Biochemist: What surface does this nanobody cover on its target, a bacterial globin domain-containing protein?

The target sequence is: MSPDTTTHVQTSWEKIKPISEQAAQLFYGRLFEVYPEVRPMFKGDMKAQGRMLMAILSNAVDSLNKLEAIVQPVKNMGARHAGYGVNPGDYDKVAAALLWTLGQGLGDDFTPEVKAAWVEVYTLLADTMQAGAAEQAV

The starting nanobody is: QWQLVESGGGLVQAGGSLRLSCTASGFTSSKSNMGWYRQTAGNEREWVALILLTGITLFADSVKGRFTISRDNAKNTVYLQMNSLKPEDTAVYYCAASEYLRLGEEHWGQGTPVTVSS

Structure prediction before any mutation:
């Protein structure tokens, strides 16, 4: 992970953190509006799921300088999601909704460079989750 | 040095309406994610509404369908329209720019008290 990518993601994330619960609400609203087929995978308390999502994402962003420390936790998360019926293509749907949400919260600060940096980070996380799912194939 | 000034609070009967205003000076509020929060005595501040710099609006479940939020860029002002008010809406209402919430309490306005009586 290049220093520029890390800097872009971490600095832009600081603007989202203060509205993280609202950002989660916006993200799920967008995801379900555009990809209603994924809604059955999300059961229970959406506020709690939103807080969990934002905590996981914040931890991953904070750990961009030490990615090896989060590899196993991220693989374990991927294995759990495969148990819920998540397909590899669903990670692309999540990416689209996440990038859209970041754009809404960042406005003009969501430059092509910042967007590319977030795509790189999300791709790494999604690939790691899918690797964890493959290792646990049951 | 920028400021936020809330106004429009007061005493209103249940079922009534109020419009709160939040006027910014020293910065352009349309370039910020702007929120309304409320606080009752002895409790933490509670998020009520948010308007993103892109114009998208979000609401807490307790006020959804009753409150709306808007901005007038020419006046550098954000509004909270509160309809169908209930006694549980009684609180001091604060406006904040979301990017400054983590910098300290001095970035909040003084608040405007709202009392809803039955």
């Amino acid at each position: 992970m290049s220093p520029d990518t890390t800097t872009h993601v971490q600095t832009s994330w600081e603007k989202i953190k203060p509205i993280s619960e609202q950002a989660a609400q916006l993200f799920y609203g967008r995801l379900f509006e555009v990809y209603p087929e994924v809604r059955p995978m999300f059961k229970g308390d959406m506020k709690a799921q939103g807080r969990m999502l934002m905590a996981i994402l914040s931890n991953a962003v904070d750990s961009l300088n030490k990615l090896e420390a989060i590899v196993q936790p991220v693989k374990n998360m991927g294995a759990r999601h495969a148990g819920y019926g998540v397909n590899p293509g669903d990670y692309d749907k999540v990416a689209a909704a996440l990038l859209w949400t970041l754009g809404q919260g960042l406005g003009d600060d969501f430059t092509p460079e910042v967007k590319a940096a977030w795509v790189e980070v999300y791709t790494l996380l999604a690939d790691t989750m899918q690797a964890g799912a493959a290792e646990q194939a049951v | 040095q920028w400021q936020l000034v809330e106004s429009g609070g007061g005493l209103v009967q249940a079922g009534g309406s109020l419009r709160l205003s939040c006027t910014a000076s020293g910065f352009t509020s349309s370039k910020s994610n702007m929120g309304w929060y409320r606080q009752t005595a002895g409790n933490e501040r509670e998020w009520v509404a948010l308007i993103l710099l892109t114009g998208i609006t979000l609401f807490a479940d307790s006020v959804k369908g009753r409150f709306t939020i808007s901005r007038d860029n020419a006046k550098n002002t954000v509004y909270l329209q509160m309809n169908s008010l209930k006694p549980e809406d009684t609180a001091v209402y604060y406006c904040a720019a979301s990017e400054y919430l983590r910098l300290g309490e001095e970035h909040w306005g003084q608040g405007t008290p709202v009392t809803v009586s039955s």

Structural biologist: The modelled site is a mostly helical patch with adjoining loops, although the starting design has no reliable pose. The structures and outcomes all come from prediction, with no binding measurements behind them. Numbering runs sequentially along each chain, without an antibody scheme.

Biochemist: Round one is S98→N, in the binder's third variable loop, CDR3, where the serine has no known partner. Which direction does predicted binding move?

Structural biologist: Downward. The variant cannot be placed reliably either, so no contact explains the drop.

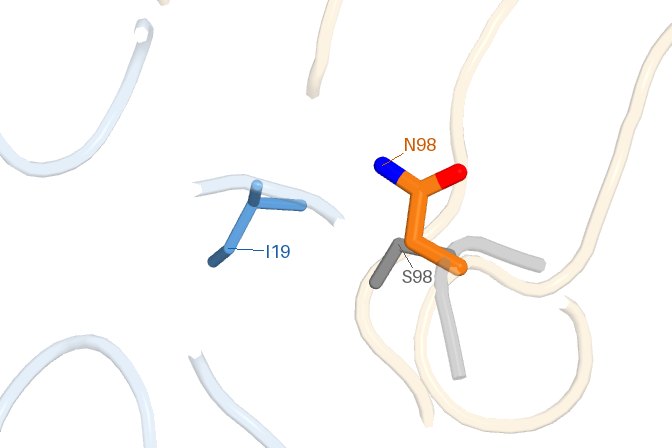
Binder S98→N beside target I19, with the old side chain gray, the new one orange and target residues blue. Dashes in these pictures mark polar contacts in a single prediction; only those that persist from model to model count as bonds in the text.

Biochemist: K31→Y replaces a CDR1 lysine whose contacts are uncertain. Is it predicted to outperform the start at binding?

Structural biologist: No, it underperforms. A flexible, positive side chain becomes an aromatic one, but without a dependable pose I cannot say which property matters.

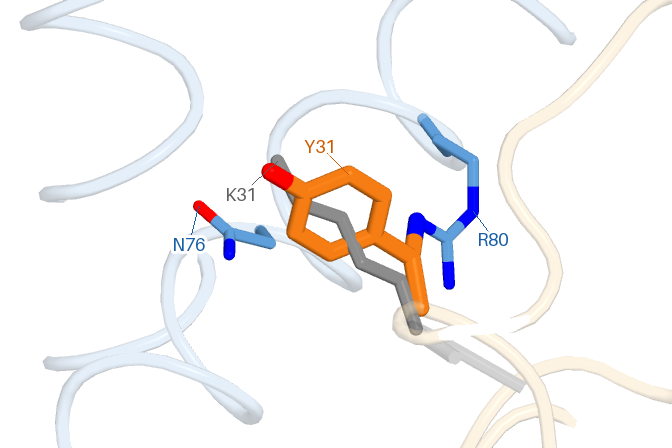
Binder K31→Y with target N76 and R80, the old binder laid onto the new pose.

Biochemist: What's the binding verdict on K31→E, at that same lysine?

Structural biologist: Unfavorable: weaker predicted binding, and the pose remains unsettled. Both replacements remove a positive charge, which may be their shared cost.

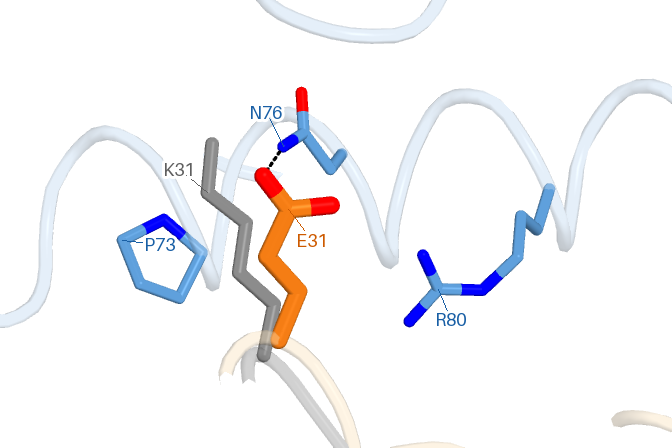
Binder K31→E with target P73, N76 and R80, the old binder laid onto the new pose.

Biochemist: I56→Q changes a CDR2 isoleucine, also without assignable contacts. Does the variant bind less or more avidly than the start?

Structural biologist: Less avidly, by prediction. Its placement is uncertain, though a polar amide may be a poor substitute for a hydrophobic side chain here.

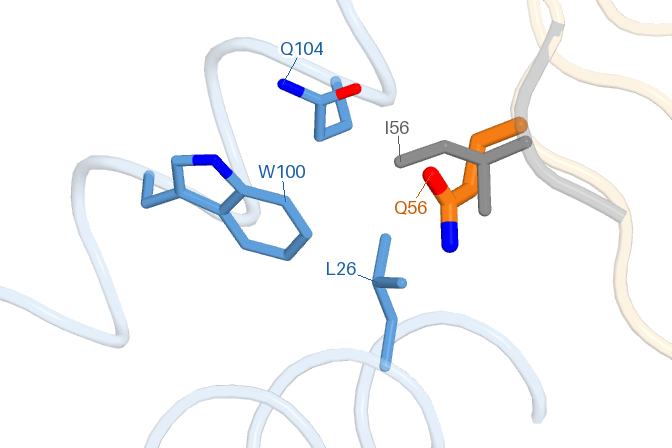
Binder I56→Q with target L26, W100 and Q104.

Biochemist: Which way does binding go with T54→V, at a CDR2 threonine whose partners are unclear?

Structural biologist: Downward in the model, again without a trustworthy pose. Valine has nearly threonine's shape but lacks its hydroxyl, which suggests that group is useful.

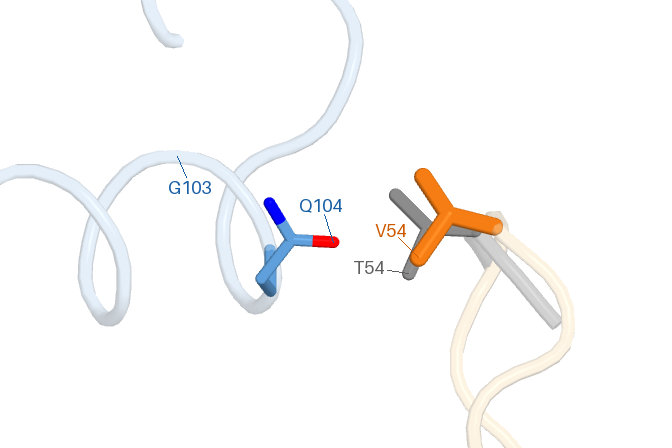
Binder T54→V with target G103 and Q104.

Biochemist: L50→F alters a CDR2 leucine with undetermined contacts. Does it outdo the start at binding?

Structural biologist: No, it is predicted to do worse. The ring could be too bulky, but the complex is too uncertain to show that.

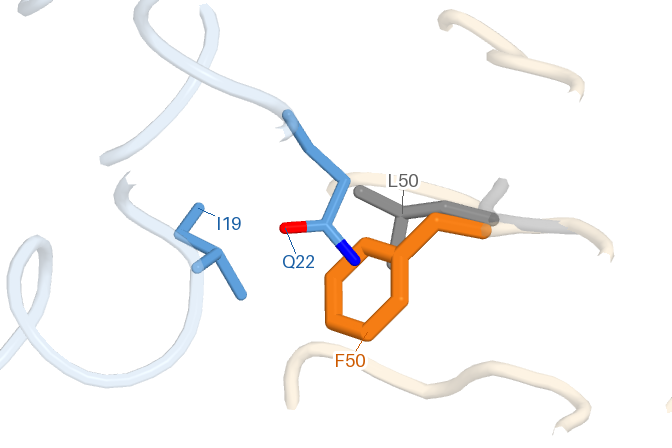
Binder L50→F with target I19 and Q22.

Biochemist: What's the verdict on L58→T, at another CDR2 leucine without defined partners?

Structural biologist: Unfavorable: computed binding weakens. No firm pose emerges, so blaming threonine's smaller hydrophobic surface is only an inference.

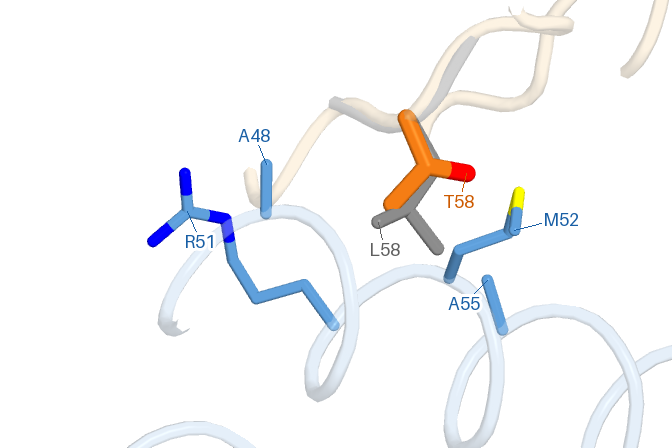
Binder L58→T with target A48, R51, M52 and A55, the old binder laid onto the new pose.

Biochemist: R102→H replaces a CDR3 arginine whose contacts are unresolved. Does that variant bind less or more avidly?

Structural biologist: Less avidly, the model says. Histidine brings a mostly neutral ring, but there is no dependable interface to explain the loss.

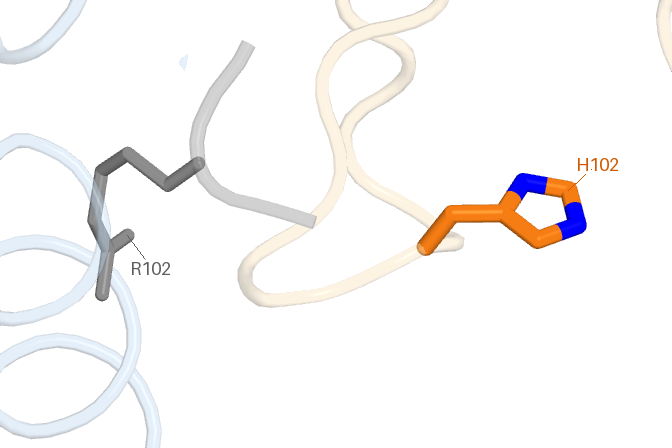
Binder R102→H, the old binder laid onto the new pose, with no target residue close enough to draw.

Biochemist: Back at binder L58, still without known contacts, which direction does binding take with L58→P?

Structural biologist: Downward, as predicted here, with placement still in doubt. Proline restricts the backbone and removes its amide hydrogen, which might disturb the local structure.

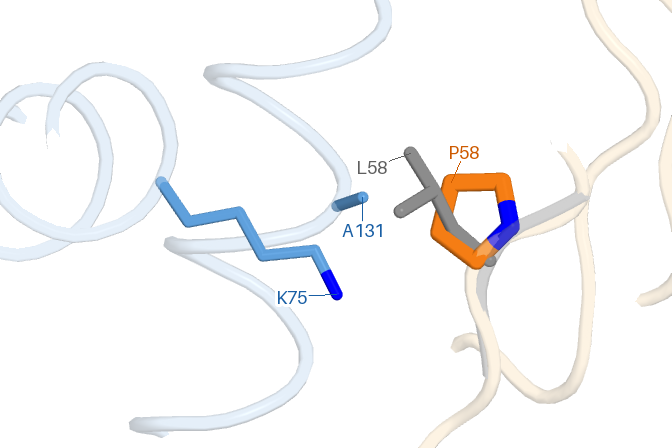
Binder L58→P with target K75 and A131, the old binder laid onto the new pose.

Biochemist: Is S98→R, at the CDR3 serine we cannot place, expected to bind better than the start?

Structural biologist: No, worse, and its pose is unreliable. Arginine and asparagine are both larger than serine, so room may be limited. The start remains the best design so far.

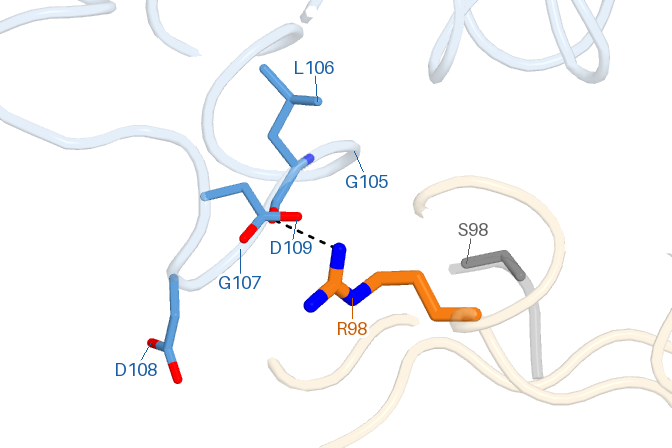
Binder S98→R with target G105 through D109, the old binder laid onto the new pose.

Biochemist: L101→T changes a CDR3 leucine with no established contacts. What's the binding verdict?

Structural biologist: Favorable: far stronger predicted binding, so this becomes the best design so far. The binder now takes a well-defined pose, with its T101 just grazing target P18. So light a contact hardly explains the gain; perhaps the larger leucine hinders the loop's fit.

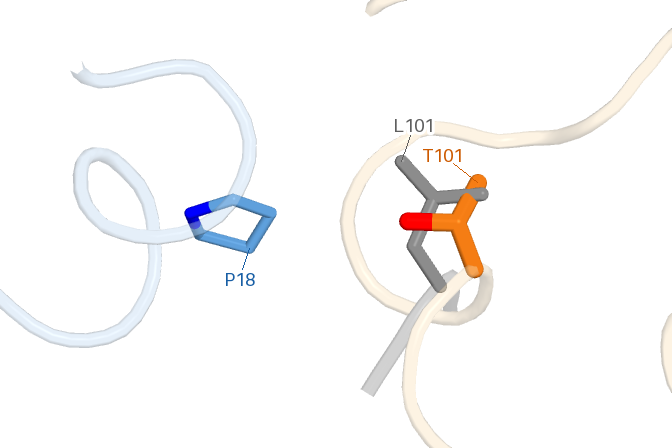
Binder L101→T with target P18.

Biochemist: In that design, binder L58 rests against target Q22, Q25 and L26. With L58→H added, does it bind less or more avidly?

Structural biologist: Far less avidly in the prediction, and the defined pose is lost, so leucine stays. Histidine, threonine and proline all fall short, suggesting that leucine's shape and nonpolar surface suit this stretch of helix.

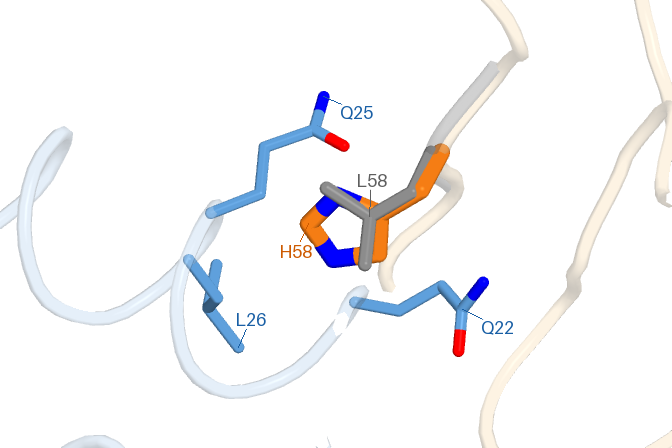
Binder L58→H with target Q22, Q25 and L26, the variant laid onto the earlier design's pose.

Biochemist: Binder R102 lies against target P18. Which direction does binding move with R102→S?

Structural biologist: Upward in the model, and the replacement is carried forward alongside T101. Serine makes no consistent contact with the target, so new contacts don't explain it. A small residue may let the loop settle more easily than arginine or histidine, although the histidine variant has L101 beside it.

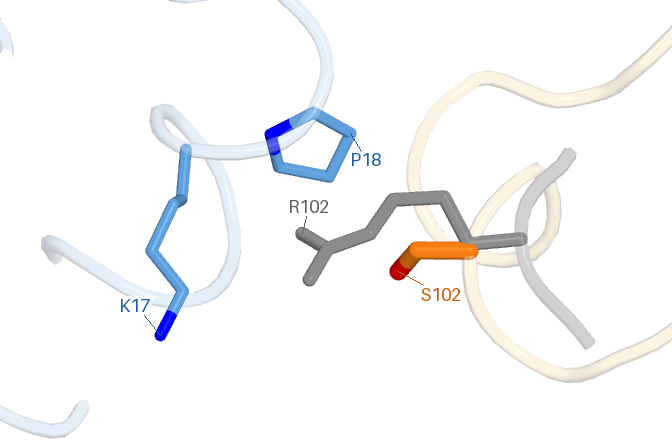
Binder R102→S with target K17 and P18.

Biochemist: In CDR2, L52 sits against target Q104. Does L52→I outperform the best design so far?

Structural biologist: No, its predicted binding is far weaker, and it has no reliable pose. Isoleucine is similarly hydrophobic but branches closer to the backbone, so shape probably matters here. Leucine stays.

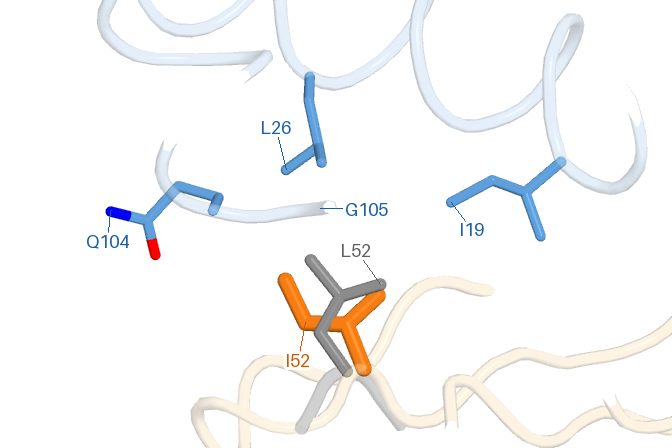
Binder L52→I with target I19, L26, Q104 and G105.

Biochemist: Binder S98 now brushes target P18 and I19. What's the verdict on S98→D?

Structural biologist: Unfavorable: much weaker computed binding, and the pose becomes uncertain. A charge beside those nonpolar residues may be costly, while extra size could account for all three replacements here. Serine is kept.

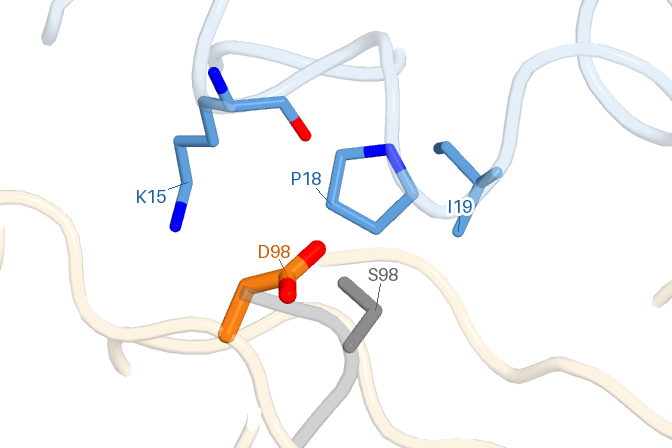
Binder S98→D with target K15, P18 and I19.

Biochemist: L53, in CDR2, leans on target L106. Does the L53→V variant bind less or more avidly than the best design so far?

Structural biologist: More avidly, by prediction, so valine is kept. It meets the same target L106. The shorter side chain may fit more comfortably while preserving hydrophobic contact, though the unchanged partner leaves the reason open.

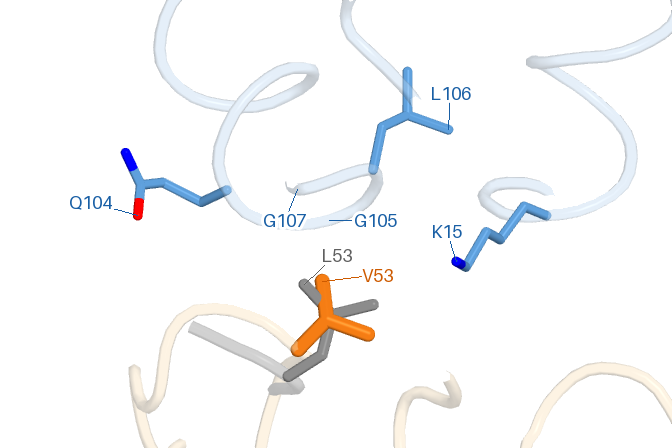
Binder L53→V with target K15 and Q104 through G107.

Biochemist: Which design ranks highest overall?

Structural biologist: The one with L101→T + R102→S + L53→V. It has a confidently modelled interface and is predicted to bind far better than the start.

Its sequence is: QWQLVESGGGLVQAGGSLRLSCTASGFTSSKSNMGWYRQTAGNEREWVALILVTGITLFADSVKGRFTISRDNAKNTVYLQMNSLKPEDTAVYYCAASEYTSLGEEHWGQGTPVTVSS

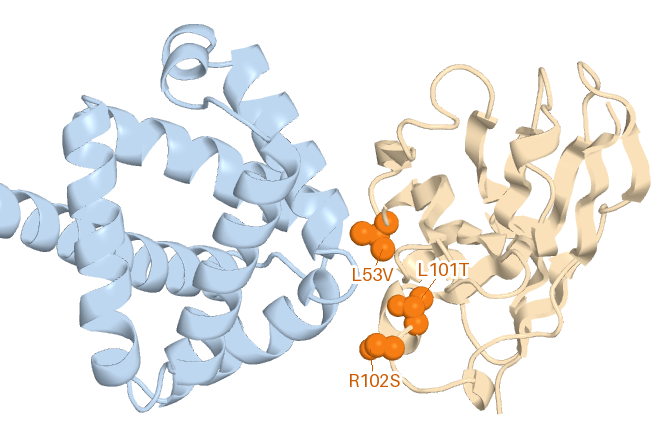
The whole final complex, target pale blue and binder pale orange, with side chains that differ from the start as orange spheres.

Biochemist: So what does this target want from a binder?

Structural biologist: The predictions favor an interface carried mainly by aliphatic side chains in CDR2. Binder L50 meets target I19 and Q22, and binder L58 covers target Q22 and Q25. Binder I56 lies against target L26, W100 and Q104, while binder L52 and V53 touch target Q104 and L106, respectively.

Polar contacts accompany that packing. Binder T54 rests on target Q104 and hydrogen-bonds to both its side chain and its backbone, which may explain the preference for threonine over valine. The backbone of binder K31 hydrogen-bonds to target K15, and binder N33 to the backbone of target G105. From the framework, W47 contacts target Q22, and D61 forms a salt bridge with target K47.

In the binder, then, the predictions favor leucine at 50, 52 and 58, isoleucine at 56, valine at 53 and threonine at 54, with small polar residues at CDR3 positions 98, 101 and 102. They argue against tyrosine or glutamate at 31, enlarging S98, and disturbing the CDR2 packing with rings, added polarity or even a shifted branch at 52.